# Substitutions in an antibody Fv directed at a DUF2218 protein

## The starting design

The starting design was an antibody Fv modelled against a DUF2218 domain-containing protein from an unclassified Roseateles. All structures and binding outcomes described here were computed, not measured.

Target: MLKSQASVATPMAEQFLFKLAKHFAKKIPVQQESHQAQLRFEFGDCRMSIAGEGESLALVFDCETPDAATQQRLHWVLDAHLELLTRREPLRPVWRALES

Starting design: VH: EVQLVESGGGLVQPGGSLRLSCAASGFLFRYGILHWVRQAPGKGLEWVGWIDIFDDQIDYADSVKGRFTISADTSKNTAYLQMNSLRAEDTAVYYCARGAPAFDYWGQGTLVTVSS VL: DIQMTQSPSSLSASVGDRVTITCRASQDIRNHLAWYQQKPGKAPKLLIYSASSLHSGVPSRFSGSGSGTDFTLTISSLQPEDFATYYCQQSYSLPTTFGQGTKVEIK

A model of the two together, with the target as the first chain:
């Protein structure tokens, strides 16, 4: 399994976590807890969480996928759907690979 | 790599119908976001409509609303533009494009000519 | 609907020139602006998104700036492959709309 992470700085991190979790829950399993949510894609997993406070408040994505091609595809899905839900203040995650 | 290939264009008389296809590969189609954009000969780009395949949200430009229908078939990785009651002003190259909000990949287009 | 107005409609330039194209929105669209390049017989190609972010694989001689209603695409040193038509697009609200295009021609 390959791992990757992205972070998006925003004072709206909790609202966007909730909106994005609710959006995906329409058709995939989502397990939501206080200030985090697990998105269970058929081809991989993404955990959303809140990090930092005040000016450093951020929405964090932690992904696990079986290969690099699937990783890039999952990143696009998360990027695209986040941007749709935040049109008034578009946010784009910056992805980095983690050791596998 | 992402690829989008349009097909189904051709010559049709006013009032006729035509169905365009956009065959997609290289991304997770059932989570896809696709737009139809057209370009009349020698003219600029005009948005036609879009589909969020994941949650089945679809919207159209006013100029085509009620005449055009966008759909997708996830078993075939293909989106469709059904065009009914065609008019001369619908003559254009029709592109499908991936994106939200910027369109990062485009097909090469398919020409629709509406003429008597 | 948000109207997008490009200026100029066309321009002639030589290889090596600095080229500036402007795009004006009829209302505040913040940074929800993209720039596309289109060559004859080809599909548009994304250059800039979010007003100033360079799309992957696009040469660094392209840059975008602006926010709100006034936006600029700059080509710092025009190359032979840059002779094309350029479009801006707002994605702030539906319907998403394009400028009328700016044709950059060889002088």
């Amino acid at each position: 399994m390959l791992k990757s992470q992205a972070s998006v700085a925003t004072p709206m991190a909790e609202q966007f976590l909730f909106k994005l979790a609710k959006h995906f829950a329409k058709k995939i399993p989502v397990q939501q807890e206080s200030h985090q949510a697990q998105l269970r894609f058929e081809f991989g997993d993404c955990r959303m969480s809140i990090a930092g406070e005040g000016e450093s408040l951020a929405l964090v994505f932690d992904c696990e996928t079986p290969d690099a091609a699937t990783q890039q595809r999952l990143h696009w899905v998360l990027d695209a759907h986040l941007e749709l839900l935040t049109r008034r203040e578009p946010l784009r995650p910056v992805w980095r690979a983690l050791e596998s | 790599e992402v690829q989008l290939v349009e097909s189904g264009g051709g010559l049709v008389q006013p009032g006729g119908s035509l169905r365009l296809s956009c065959a997609a590969s290289g991304f997770l189609f059932r989570y896809g976001i696709l737009h139809w954009v057209r370009q009349a000969p020698g003219k600029g780009l005009e948005w036609v409509g879009w589909i969020d395949i994941f949650d089945d949200q679809i919207d159209y430009a006013d100029s085509v609303k009620g005449r055009f229908t966008i759909s997708a078939d996830t078993s075939k990785n293909t989106a469709y533009l059904q065009m009914n009651s065609l008019r001369a002003e619908d003559t254009a190259v029709y592109y499908c494009a991936r994106g939200a909000p910027a369109f990062d990949y485009w097909g090469q287009g398919t020409l629709v000519t509406v003429s008597s | 609907d948000i109207q997008m107005t490009q200026s100029p409609s066309s321009l002639s330039a030589s290889v090596g020139d600095r080229v500036t194209i402007t795009c004006r929105a009829s209302q505040d669209i913040r940074n929800h602006l993209a720039w596309y390049q289109q060559k004859p017989g080809k599909a548009p190609k994304l250059l800039i998104y979010s007003a100033s972010s360079l799309h992957s694989g696009v040469p660094s001689r392209f840059s975008g700036s602006g926010s709100g209603t006034d936006f600029t695409l700059t080509i710092s040193s025009l190359q032979p492959e840059d002779f094309a038509t350029y479009y801006c697009q707002q994605s702030y609200s539906l319907p998403t709309t394009f400028g009328q295009g700016t044709k950059v021609e060889i002088k």

Numbering runs sequentially along each chain. Binder residues are marked VH or VL, and unmarked residues belong to the target.

The heavy chain lay across the target's helices. VH Y31 rested against I28, F41, F43 and V77, VH F54 against H23, F24 and K27, and VH I33 against W76, A80, H81 and L84. The light chain met the loop running from R87 to R92. Each mutant was made from, and compared with, the best design so far.

## VH F54->L and VL R30->L

Were the binder to take on VH F54->L and VL R30->L, the predicted result would be a loss of binding. In CDR-H2, VH L54 kept the phenylalanine's neighbours and added H81, but lacked its backbone hydrogen bond to K27. In CDR-L1, VL L30 lay against R88 and P90, unable to donate the arginine's hydrogen bond to the R88 backbone. Either loss could have mattered.

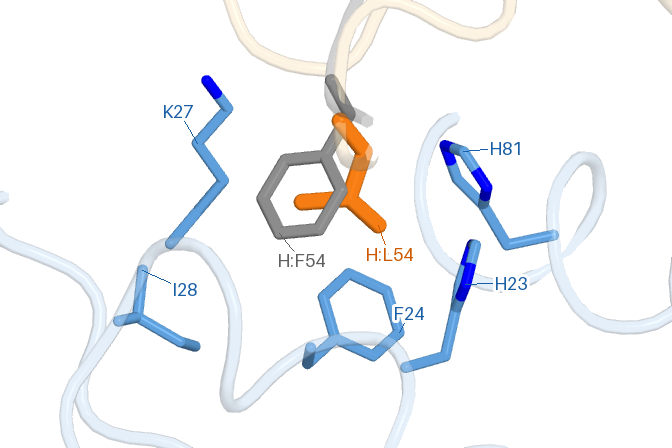
VH F54->L beside H23, F24, K27 and H81, with the old side chain gray, the new one orange and target residues blue. In every panel, a dashed line is a polar contact in that particular model; the text follows the consensus of the predictions, so the two can differ.

## VH D52->Y, VH G99->T and VH P101->L

For the mutant with VH D52->Y, VH G99->T and VH P101->L, predicted affinity declined sharply. The aspartate had only grazed H23, H81 and L84, whereas VH Y52 pressed against them and hydrogen-bonded to the histidines. VH L101 extended from E83 to P90 and R92, and VH T99 remained marginal to W76. These gains do not explain the decline, although VH I33 lost H81, possibly through crowding.

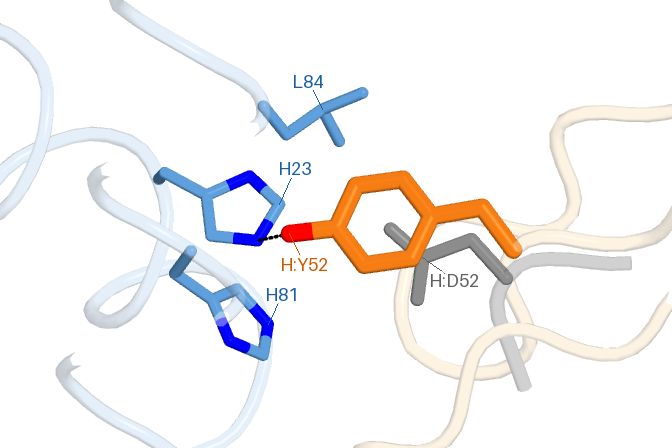
VH D52->Y with H23, H81 and L84.

## VH I53->D and VH R98->F

Once VH I53->D and VH R98->F were introduced, the predicted interaction weakened greatly. The isoleucine had skimmed K27, and the arginine had lain against W76. An aspartate near lysine and a ring near tryptophan both seem reasonable, but the mutant could not be placed reliably, leaving the cause unknown.

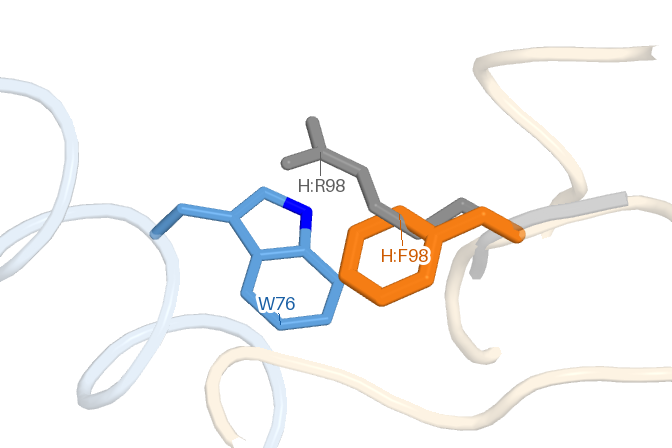
VH R98->F near W76, overlaid on the earlier design's pose.

## VH Y31->P and VH A100->V

If VH Y31->P and VH A100->V were made, binding was expected to be severely compromised. No dependable pose emerged. Proline would remove the ring from the hydrophobic patch around F41 and F43 and might disturb the backbone hydrogen bond to H81. Valine would also add bulk where alanine met L84.

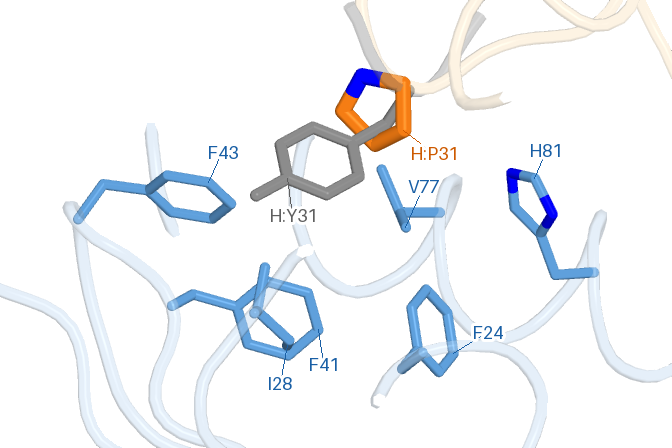
VH Y31->P near I28, F41, F43 and V77, overlaid on the earlier design's pose.

## VH F54->M, VH D104->I and VL L94->F

With VH F54->M, VH D104->I and VL L94->F in place, predicted binding fell steeply, and the pose was uncertain. Isoleucine could not reproduce the hydrogen bond from VH D104 to W76. The other substitutions put a flexible chain beside F24 and a larger group at the edge of R87, so no single cause could be assigned.

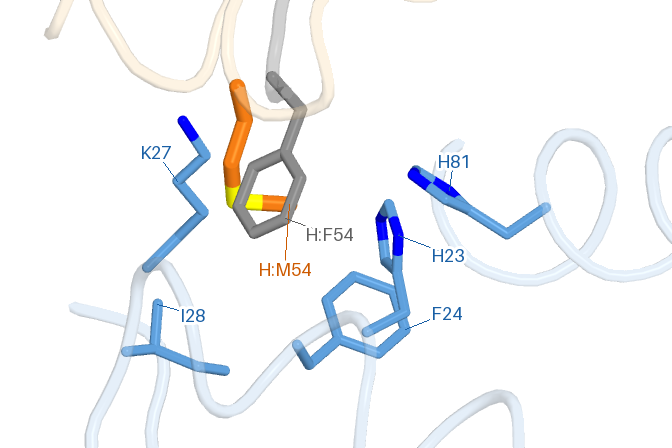
VH F54->M with H23, F24 and K27.

## VH P101->L and VL S93->D

Were the binder to take on VH P101->L and VL S93->D, the predicted result would be an improvement in binding. In CDR-H3, proline had met only E83, while the longer leucine also reached R87 and P90. In CDR-L3, aspartate replaced an unengaged serine and formed a salt bridge with R88, suiting this arginine-rich loop. VL R30 exchanged its bond to the R88 backbone for a salt bridge with E89. Both substitutions were carried forward.

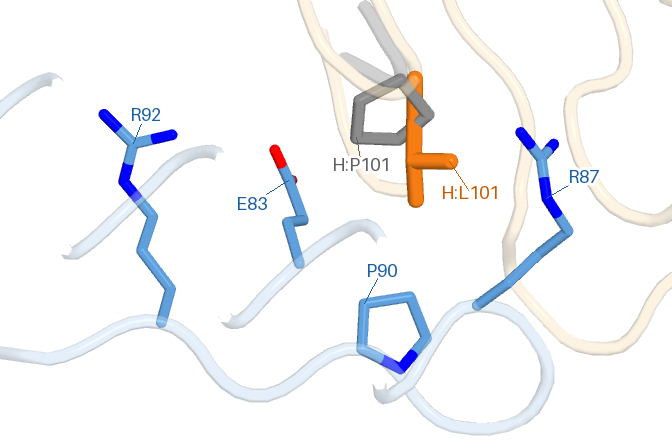
VH P101->L with E83, R87, P90 and R92.

## VH G26->Q and VH R98->V

For the mutant with VH G26->Q and VH R98->V, predicted affinity held about steady. Glutamine, like glycine, scarcely reached R73. Valine preserved the contact with W76, suggesting that it did not require arginine's charge. Neither substitution was retained.

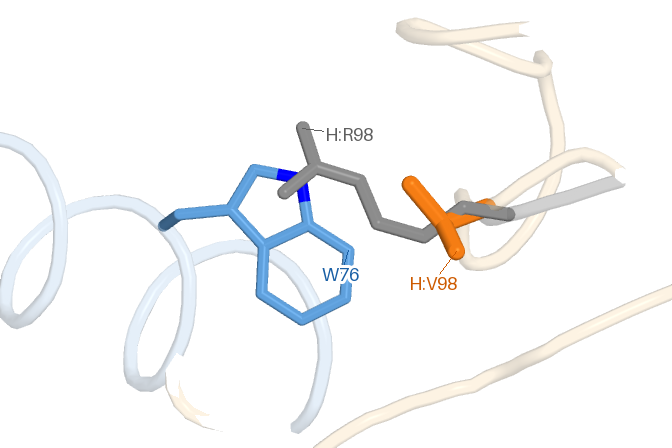
VH R98->V beside W76.

## VH L28->M, VH G32->D and VH G99->A

Once VH L28->M, VH G32->D and VH G99->A were introduced, the predicted interaction weakened markedly. VH M28 kept F43 but lost the leucine's contacts with R73 and V77. The side chains replacing the glycines only brushed W76 and, for alanine, A80. VH A100 lost L84, and VH L101 lost R87 and P90, so the added bulk may have displaced CDR-H3.

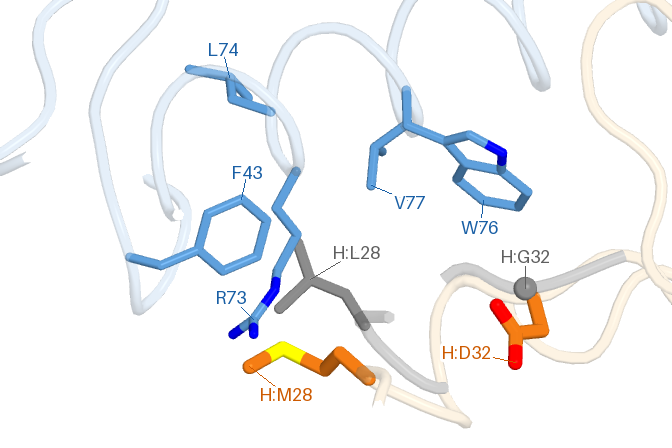
VH L28->M and VH G32->D with F43, R73, W76 and V77.

## VH F27->V and VL D93->H

If VH F27->V and VL D93->H were made, binding was expected to be largely untouched. VH V27 stayed on the fringe of R73, whose contact with the VH G26 backbone became a hydrogen bond. Histidine gave up the salt bridge with R88, which therefore seemed dispensable, unless that gain offset it. VL D93 stayed in the best design so far.

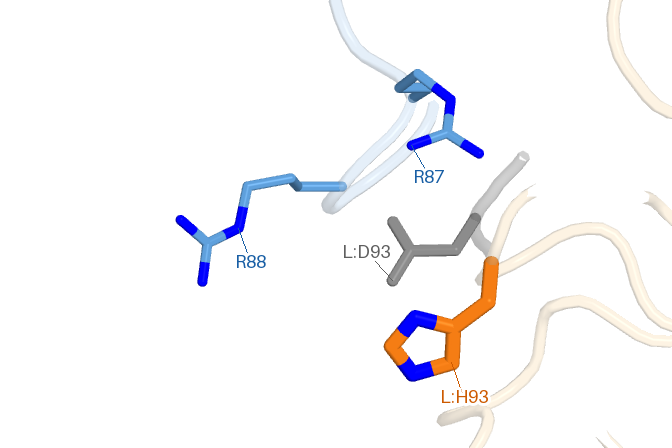
VL D93->H near R87 and R88.

## VH R30->N, VH D56->N and VL H32->Y

With VH R30->N, VH D56->N and VL H32->Y in place, predicted binding stayed about level. The asparagines disengaged, abandoning salt bridges with E42 and K27, respectively. Where histidine had hydrogen-bonded to the R87 backbone, VL Y32 also bonded to those of R88 and E89. Gains and losses may have cancelled, and the mutant was set aside.

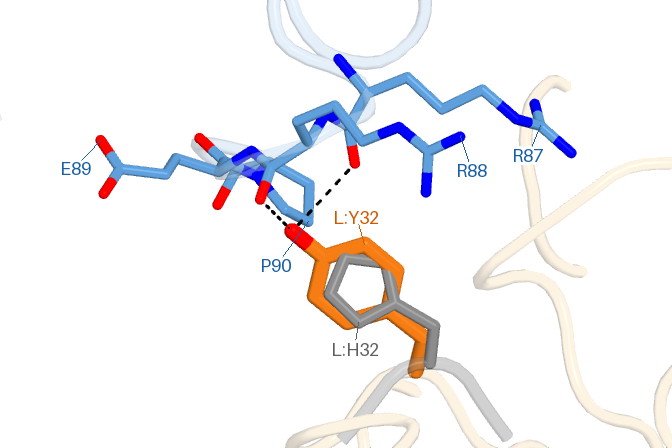
VL H32->Y with R87, R88, E89 and P90.

## VH R30->K and VL Y92->E

Were the binder to take on VH R30->K and VL Y92->E, the predicted result would be weaker binding. Lysine kept the charge but neither the arginine's salt bridge with E42 nor its bond to the K27 backbone. VL E92 replaced a ring lying against R88 with a salt bridge, while neighbouring light-chain contacts rearranged. Charge pairing perhaps could not replace the ring's broad surface.

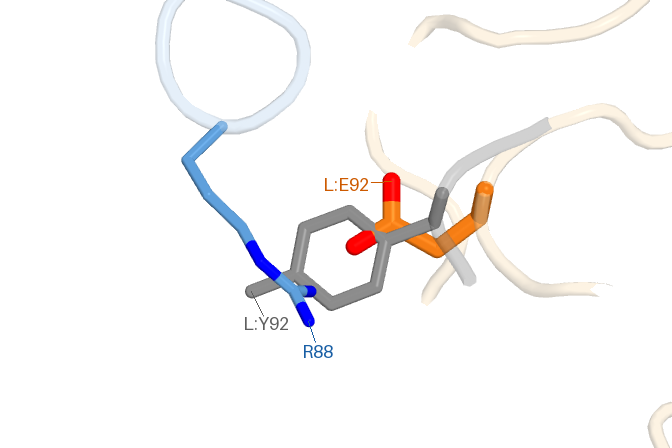
VL Y92->E beside R88.

## VH D56->W, VH R98->L and VL Y49->E

For the mutant with VH D56->W, VH R98->L and VL Y49->E, predicted affinity changed little. Tryptophan surrendered the salt bridge with K27, and leucine maintained contact with W76. In the framework, VL E49 turned the tyrosine's contact with R92 into a salt bridge but approached E83, where repulsion may have offset the benefit. None was kept.

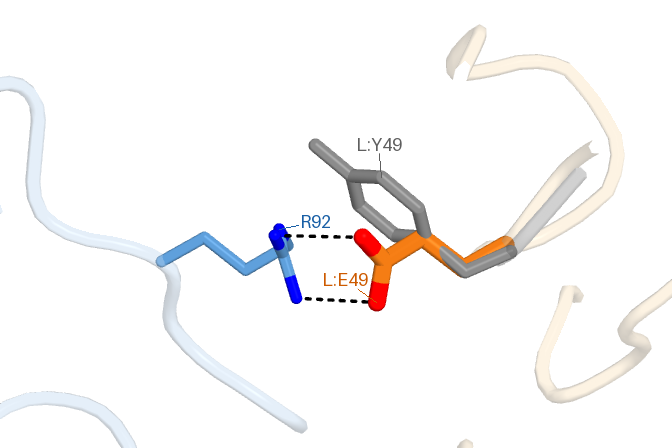
VL Y49->E beside R92.

## VH G32->L, VH R98->Q and VL Y49->F

Once VH G32->L, VH R98->Q and VL Y49->F were introduced, the predicted interaction weakened substantially. VL F49 still lay against R92, but VH Q98 largely withdrew from W76, and VH L32 made no lasting contact. This second large decline involving VH G32 hinted that the loop needed glycine's small size or flexibility, although neither mutant isolated it.

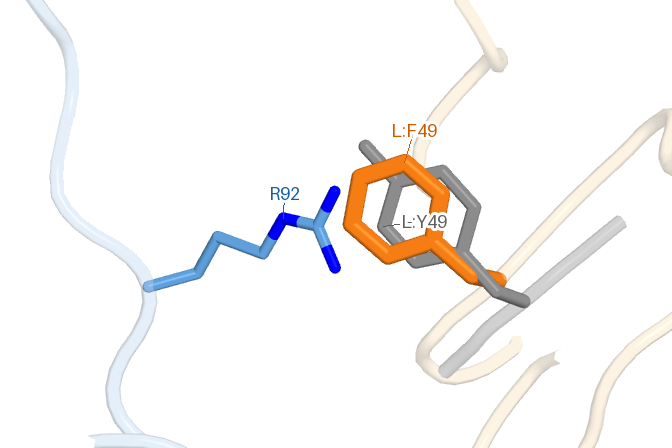
VL Y49->F beside R92.

## VH L28->I, VH F54->Y and VL H32->V

If VH L28->I, VH F54->Y and VL H32->V were made, binding was expected to improve. VH Y54 preserved the ring's contacts and added hydrogen bonds to the backbone of F24, K27 and I28, plausibly through its hydroxyl. VH I28 kept F43 and R73 but lost V77, while VL V32 retained only P90. The tyrosine offered the most visible gain, though it was not tested alone. All three were carried forward.

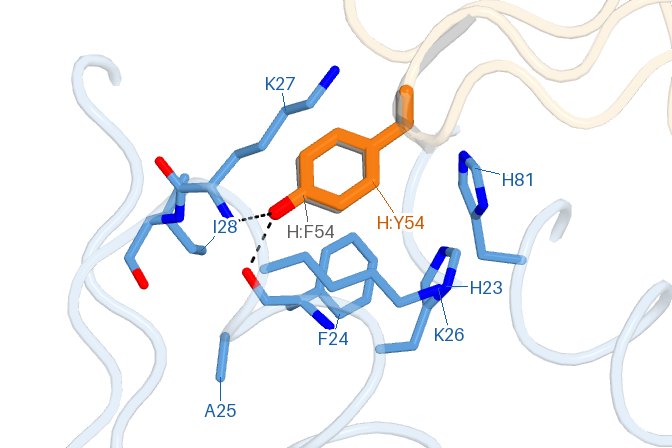
VH F54->Y with H23, F24, K27 and I28.

## VH G26->K and VH Y54->E

With VH G26->K and VH Y54->E in place, predicted binding fell sharply. The lysine remained peripheral to R73. Glutamate hydrogen-bonded to H23 and still touched K27, but lost F24 and the tyrosine's added backbone bonds. VH F31's predecessor, VH Y31, also lost its bond to H81. Despite the nearby lysines, this site apparently preferred nonpolar bulk to negative charge.

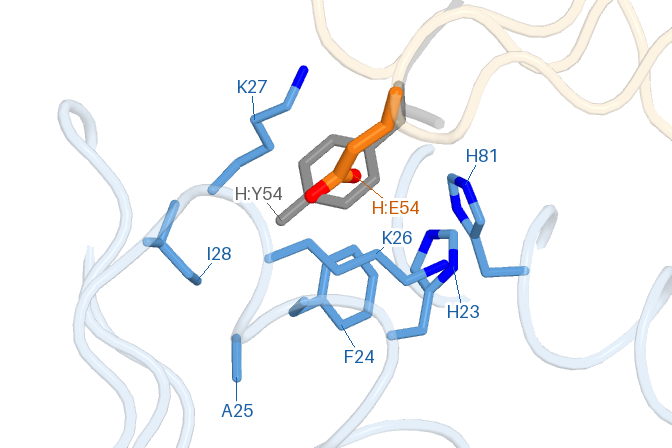
VH Y54->E with H23, F24, K27 and I28.

## VH G26->E, VH R98->V and VH A100->F

Were the binder to take on VH G26->E, VH R98->V and VH A100->F, the predicted result would be a large loss of binding. The pose shifted: VH E26 left R73, VH V98 left W76, and VH I28 lost F43 and R73. VH F100 kept L84 but lost A80. Since VH V98 had been tolerated earlier, a ring too large for the alanine's space was a plausible cause.

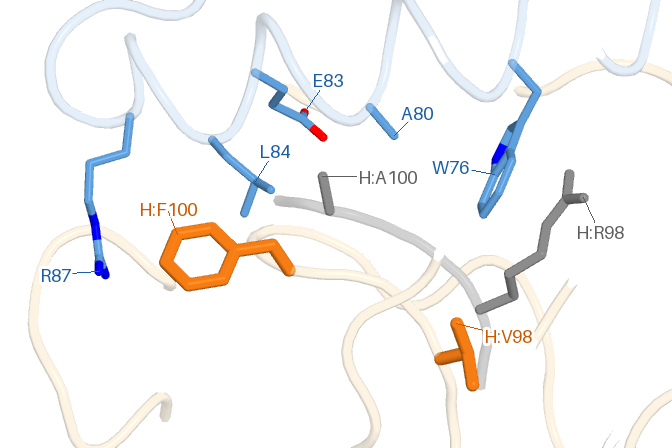
VH A100->F and VH R98->V with W76, A80, E83 and L84.

## VH Y31->F and VH Y54->L

For the mutant with VH Y31->F and VH Y54->L, predicted affinity improved. VH F31 gave up the tyrosine's hydrogen bond to E42 but added F24 and K27 to its contacts, consistent with a better fit in the hydrophobic patch. VH L54 lost the tyrosine's added bonds, kept its own backbone bond to K27 and gained H81, while VH D52 hydrogen-bonded to H23. Leucine here had earlier accompanied a decline, so its partner substitutions or surroundings probably mattered. Both substitutions were kept.

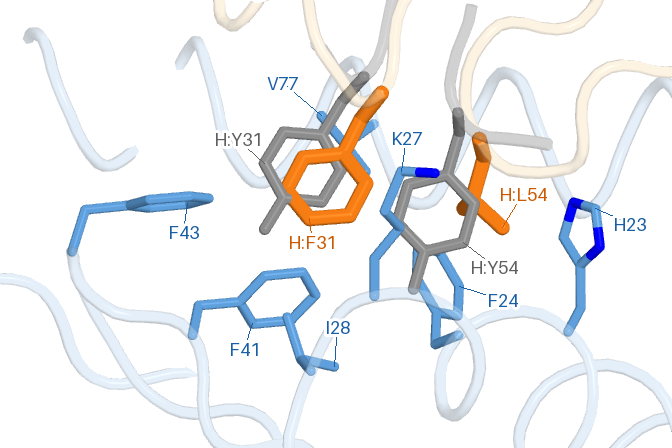
VH Y31->F and VH Y54->L with H23, F24, K27, I28, F41 and F43.

## The resulting design

This last mutant was the best overall, with a confidently modelled interface and far better predicted binding than the start. It carried VH L28->I, VH Y31->F, VH F54->L, VH P101->L, VL H32->V and VL S93->D.

Final design: VH: EVQLVESGGGLVQPGGSLRLSCAASGFIFRFGILHWVRQAPGKGLEWVGWIDILDDQIDYADSVKGRFTISADTSKNTAYLQMNSLRAEDTAVYYCARGALAFDYWGQGTLVTVSS VL: DIQMTQSPSSLSASVGDRVTITCRASQDIRNVLAWYQQKPGKAPKLLIYSASSLHSGVPSRFSGSGSGTDFTLTISSLQPEDFATYYCQQSYDLPTTFGQGTKVEIK

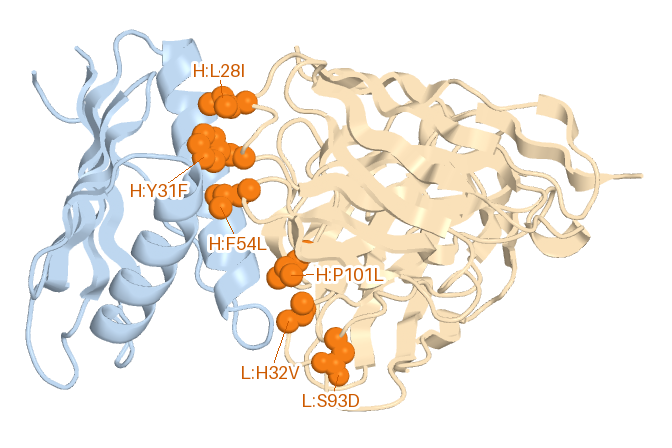
The final complex, with the target pale blue, the binder pale orange and side chains differing from the start as orange spheres.

## What the predictions favored

The predictions favored an aromatic ring at VH 31 against F24, I28, F41, F43 and V77, flanked by leucine or isoleucine at VH 28. VH 54 suited a bulky, uncharged side chain against H23, F24 and K27. Along the helix from W76 to L84, the better designs kept VH I33, a small VH A100 and the hydrogen bond from VH D104, while VH 98 accepted arginine, valine or leucine.

At the R87 to R92 loop, they favored leucine at VH 101 and retained tyrosine at VL 92, with aspartate at VL 93 compatible but apparently optional. Extra salt bridges did not reliably help. Although never tested singly, the changes to avoid were proline at VH 31, glutamate at VH 54, and enlargement of VH G32, VH D52, VH G99 or VH A100.